Antibody Fv variants against a chorismate mutase domain-containing protein

The target was a chorismate mutase domain-containing protein from unclassified Candidatus Peregrinibacteria.

Target sequence: MMIDDLRGQIDVLDKKILSLLKERFVIAQQIGDLKKGNDLPVVDEDREALILKKLAEVSIKEGLNPDFVCSVYELIFKESRRLQC

Starting binder, with VH and VL each numbered sequentially: VH: QVQLVQSGAEVKKPGSSVKVSCKASGGDLYRQAIGWVRQAPGQGLEWVGSVSAMIREQNYARKFQGRVTITADKSSNIAYMELTSLRFEDTAVYYCARIEVYTQFSRRGLFSQYLAVWGQGTTVTVSS VL: QSALTQPPSASGSPGQSVTISCTGTYNDVKNYNYVSWYQQHAGKVPKLMIFEVNKRASGVPDRFSGSKSGNTASLTVSGLQAEDEADYYCSSGGEKLYVSVFGGGTKLTVL

Every structure and outcome here came from a model prediction, not from an experiment.

With VH Val101Tyr in place, predicted binding fell. In CDR-H3, the valine had rested on target Pro66 and hydrogen-bonded through its backbone to target Asn65. Tyrosine touched both residues but lost that bond, and VH Thr103 lost its own bond to target Asn65. The ring was probably too bulky for the loop to sit as before. The starting design remained the baseline.

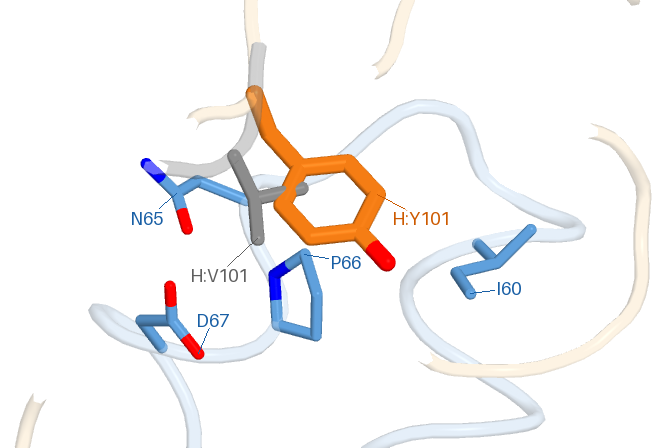
VH Val101Tyr near target Asn65 and Pro66, with the old side chain gray, the new one orange and target residues blue. Only one of the repeated predictions is pictured each time, with dashes for its possible hydrogen bonds; a bond that most other predictions lack is treated as absent in the text.

VH Phe105Ile + VH Arg108Pro, both in CDR-H3, was expected to strengthen the complex. Phenylalanine had leaned on target Leu64, whereas isoleucine made a backbone-to-backbone hydrogen bond with target Gly63. Proline stayed against target Glu62 but gave up arginine's salt bridge to it and its bond to the target Lys61 backbone. A stiffer loop may have outweighed those losses, though neither replacement was tested alone. The pair entered the baseline.

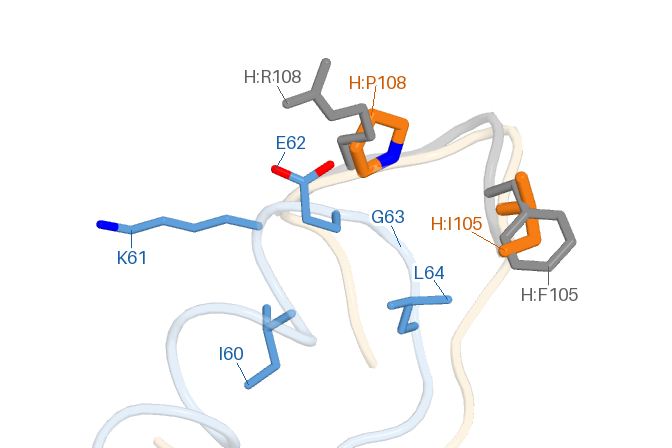
VH Phe105Ile + VH Arg108Pro beside target Ile60 through Leu64.

The binder bearing VH Ser52Tyr + VH Met54Arg + VH Val101Thr was predicted to stick to the target better than the baseline. In CDR-H2, tyrosine hydrogen-bonded to target Asp67, where serine had made no lasting contact. Methionine had lain against target Cys70 and Glu74; arginine still touched the cysteine, formed a salt bridge with the glutamate, and bonded to target Ser71 and the Asp67 backbone. Threonine kept valine's contacts. VH Arg31 also paired with target Glu74, while VL Tyr98 lost its bond to target Asp67. A better match to this acidic patch plausibly helped, and all three replacements were carried forward.

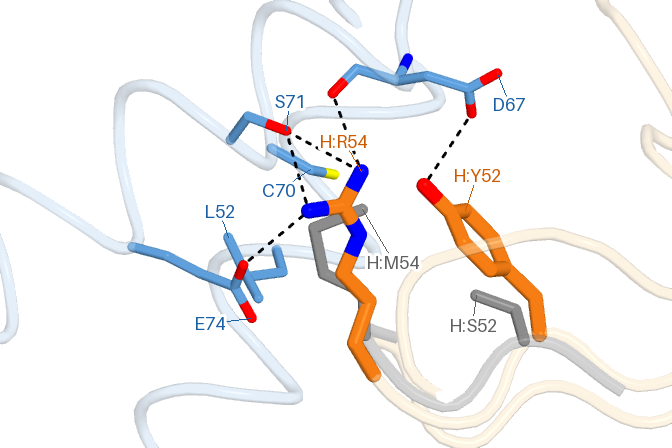
VH Ser52Tyr + VH Met54Arg with target Asp67, Cys70, Ser71 and Glu74.

Once VH Glu57Leu was introduced, binding was expected to increase over the baseline. This CDR-H2 glutamate had formed a salt bridge with target Lys53, which leucine only grazed. VH Arg54 gained a salt bridge to target Glu48 and contact with target Leu52, while it and VH Tyr52 lost their bonds to target Asp67. Removing a negative charge near a largely acidic surface may have been worth more than the lost pairing. This variant became the baseline.

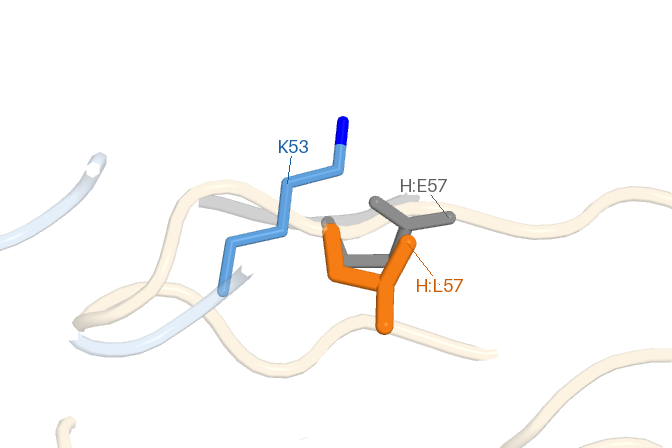
VH Glu57Leu beside target Lys53.

I'd call VH Ile105Lys a heavy loser for predicted binding. In the current baseline the isoleucine lay against target Leu64, whereas lysine found no stable partner. VH Thr101 also lost its backbone bond to target Asn65 and its contact with target Pro66. A charged side chain seemed poorly suited to this hydrophobic spot, and isoleucine was retained.

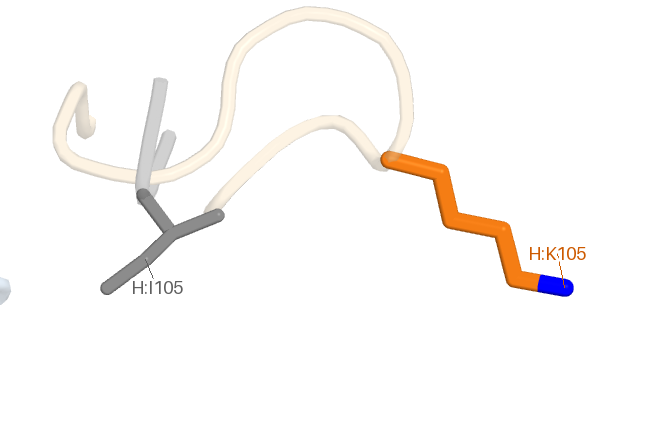
VH Ile105Lys, with the old binder laid onto the new pose and no target residue near enough to draw.

For VH Tyr30Arg + VH Arg54Tyr, modelled binding deteriorated sharply relative to the baseline. The CDR-H1 tyrosine had only brushed target Glu45, and arginine there made no steady contact. At VH 54, tyrosine still touched target Glu74 but lost the salt bridges to target Glu48 and Glu74 and the contact with target Leu52. That seemed the likelier cause, although the replacements were not separated. Neither was kept.

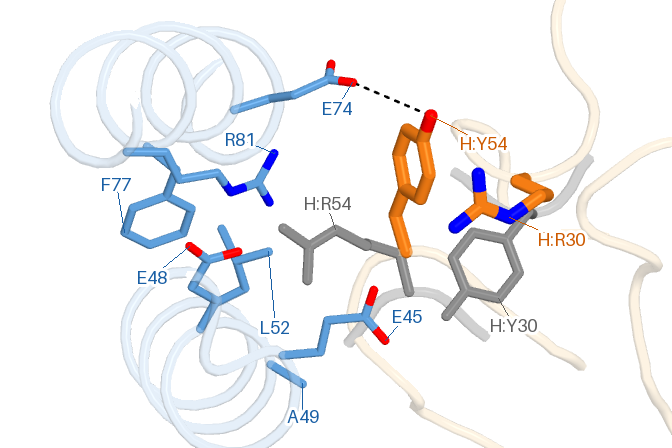
VH Tyr30Arg + VH Arg54Tyr with target Glu45, Glu48, Leu52 and Glu74.

With VH Thr101Ile + VL Asn54Ser in place, predicted binding stayed about level. Isoleucine preserved the backbone bond to target Asn65 and the contact with target Pro66, but dropped a hydrogen bond that threonine made to target Asp67. The CDR-L2 residue engaged the target in neither form. This suggested that a compact, beta-branched shape mattered more at VH 101 than a hydroxyl. The baseline was unchanged.

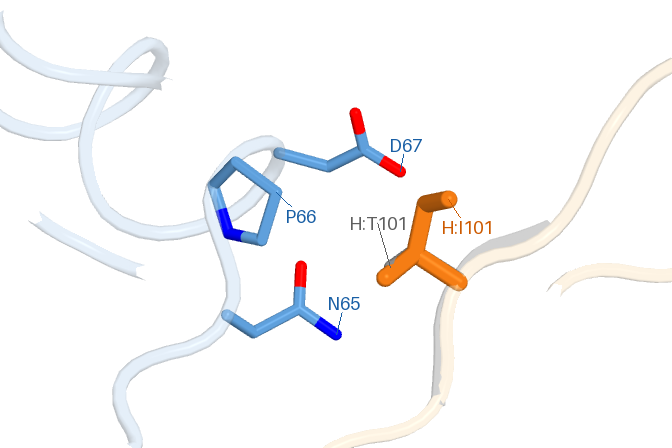
VH Thr101Ile beside target Asn65, Pro66 and Asp67.

VH Ile55Leu + VH Ile105Leu + VL Tyr98Val was expected to weaken the complex greatly. Beforehand, VH Ile55 in CDR-H2 had nestled against target Leu52 and Lys53, VH Ile105 had touched target Leu64, and VL Tyr98 in CDR-L3 had regained its bond to target Asp67. The variant could not be placed reliably on the target, so no new contacts were available to explain the result. It was dropped.

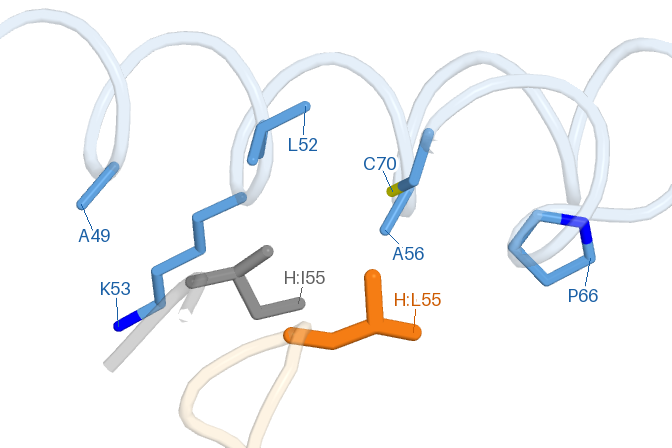
VH Ile55Leu with target Ala49, Leu52, Lys53 and Ala56.

The binder bearing VH Arg56Glu + VL Tyr98Phe was predicted to hold the target far worse than the baseline. In CDR-H2, glutamate kept arginine's contact with target Ala49 but turned the salt bridge with target Asp46 into a meeting of like charges. Phenylalanine lacked the hydroxyl that had bonded to target Asp67, and VH Arg54 lost its pairing with target Glu48. Either replacement could have contributed, and both were discarded.

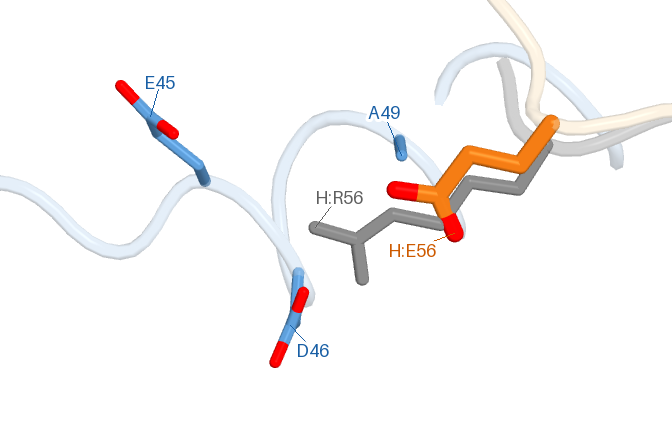
VH Arg56Glu near target Glu45, Asp46 and Ala49.

Once VH Arg31Asn + VH Gly109Pro was introduced, binding was expected to decrease from the baseline. In CDR-H1, a salt bridge to target Glu74 became a hydrogen bond. In CDR-H3, glycine's backbone bond with target Ile60 gave way to proline resting on target Gly63. Proline restricts the backbone and has no amide hydrogen, so it may have fitted poorly, but the lost charge could also have mattered. The baseline stood.

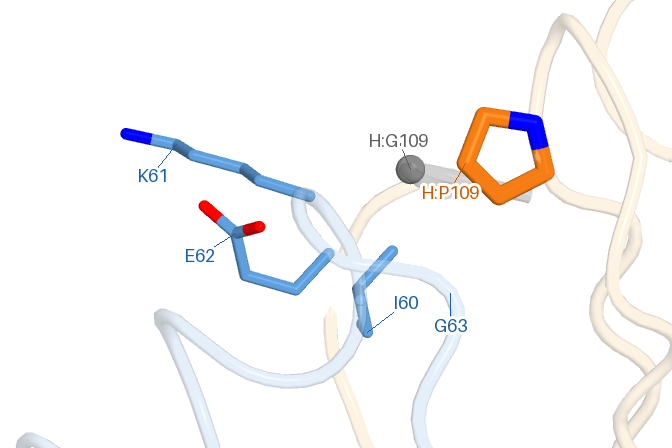
VH Gly109Pro beside target Ile60 through Gly63, with the old binder laid onto the new pose.

I'd call VH Tyr52Phe + VH Arg54Lys a loser for computed binding. Tyrosine had been just within reach of target Asp67 and Cys70, and phenylalanine settled against the cysteine. Lysine reproduced arginine's salt bridges to target Glu48 and Glu74 and its packing, without the close approach to target Arg81. The contacts did not explain the decline, and the pair was not kept.

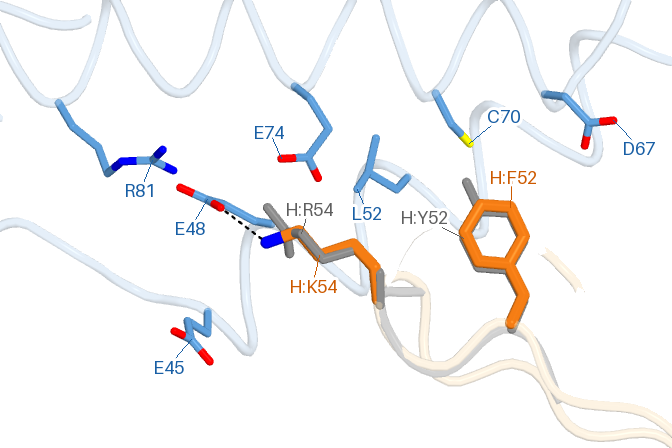
VH Tyr52Phe + VH Arg54Lys with target Glu48, Asp67, Cys70 and Glu74.

For VH Tyr30Lys + VH Ile55Val + VH Arg56Lys, predicted binding deteriorated greatly against the baseline. VH 30 lost its faint contact with target Glu45, but valine still met target Leu52 and Lys53, and VH Lys56 still paired with target Asp46. Two salt bridges vanished elsewhere, from VH Arg54 to target Glu48 and from framework VH Lys74 to target Glu45. The binder may have shifted on the helix. The variant was set aside.

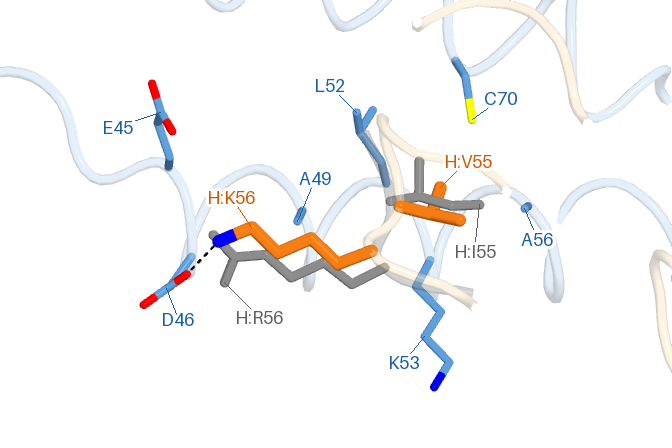
VH Ile55Val + VH Arg56Lys with target Asp46, Ala49, Leu52 and Lys53.

With VH Ile55Val alone in place, modelled binding fell, though less steeply than with the preceding trio. Valine touched the same target residues as isoleucine, but VH Arg54 traded its contacts with target Glu48 and Leu52 for a bond to the target Asp67 backbone. Isoleucine's extra carbon perhaps helped to seat CDR-H2, and it stayed in the baseline.

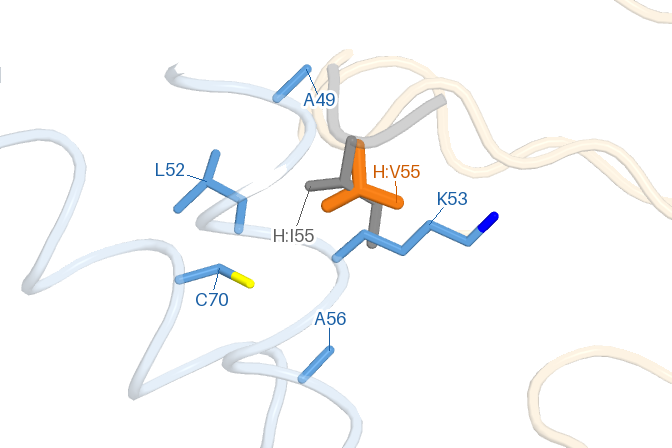
VH Ile55Val beside target Leu52 and Lys53.

VH Thr103Asp was expected to weaken the complex severely. This CDR-H3 threonine had fitted against target Leu64 and Asn65 and hydrogen-bonded to the latter's backbone. Aspartate retained only the packing against the asparagine. A carboxylate cannot donate a hydrogen bond as a hydroxyl does and is costly to bury, which probably accounted for the drop. Threonine was retained.

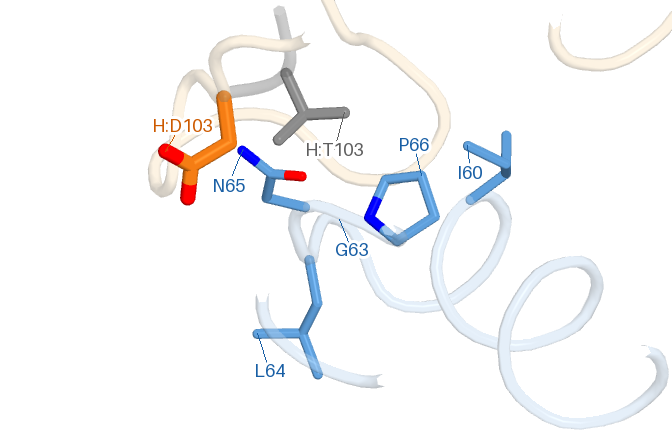
VH Thr103Asp near target Leu64, Asn65 and Pro66.

The binder bearing VH Ile55Leu + VL Tyr98Glu was predicted to stick less well than the baseline. Leucine maintained contact with target Leu52 and Lys53, while glutamate lost tyrosine's bond to target Asp67 and found no substitute. VH Thr101 lost its bond to the same aspartate. An acid seemed a poor partner there, although leucine's different branching could not be excluded as a cause. Neither replacement was carried forward.

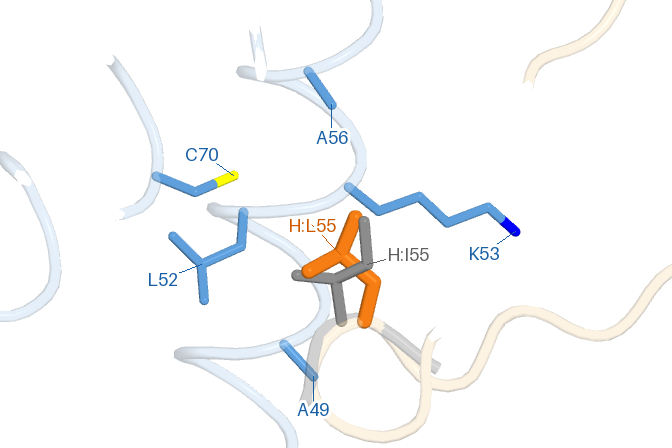
VH Ile55Leu near target Leu52, Lys53 and Cys70.

The best design was the baseline reached with the fourth variant, carrying VH Ser52Tyr + Met54Arg + Glu57Leu + Val101Thr + Phe105Ile + Arg108Pro and an unchanged VL. It was predicted to bind far better than the starting design, and its interface was modelled with confidence.

Final binder: VH: QVQLVQSGAEVKKPGSSVKVSCKASGGDLYRQAIGWVRQAPGQGLEWVGSVYARIRLQNYARKFQGRVTITADKSSNIAYMELTSLRFEDTAVYYCARIETYTQISRPGLFSQYLAVWGQGTTVTVSS VL: QSALTQPPSASGSPGQSVTISCTGTYNDVKNYNYVSWYQQHAGKVPKLMIFEVNKRASGVPDRFSGSKSGNTASLTVSGLQAEDEADYYCSSGGEKLYVSVFGGGTKLTVL

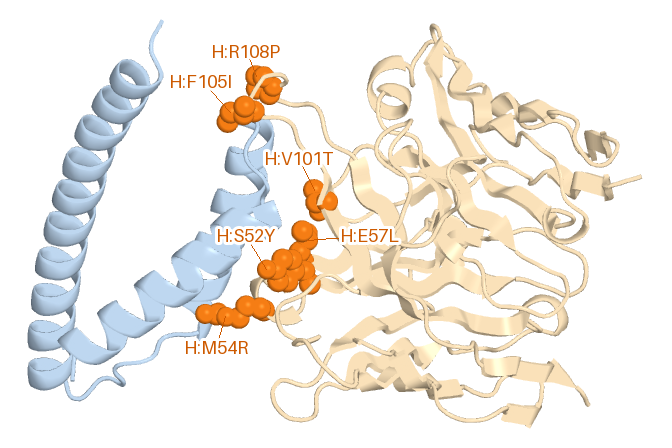
The whole final complex, with the target pale blue, the binder pale orange and side chains that differ from the start as orange spheres.

Against the target's acidic helices, the predictions favored well-placed positive charges: VH Arg54 at target Glu48 and Glu74, VH Arg31 at target Glu74, VH Arg56 at target Asp46 and VH Lys74 at target Glu45. Beside these, they preferred isoleucine to valine at VH 55, against target Leu52 and Lys53, and leucine to glutamate at VH 57.

Along target Ile60 to Asp67, they favored hydrophobic contact and backbone hydrogen bonds. That meant a beta-branched residue at VH 101, threonine at VH 103 and a nonpolar side chain at VH 105, where isoleucine did well together with VH Pro108. VH Gly109, VH Phe111 and VL Leu97 met target Ile60, and VL Tyr98 offered a hydroxyl to target Asp67.

The predictions argued against tyrosine at VH 101, aspartate at VH 103 and lysine at VH 105. Less certainly, because the evidence came from combined replacements, they also argued against giving up the three interface arginines, VH Gly109 or VL Tyr98.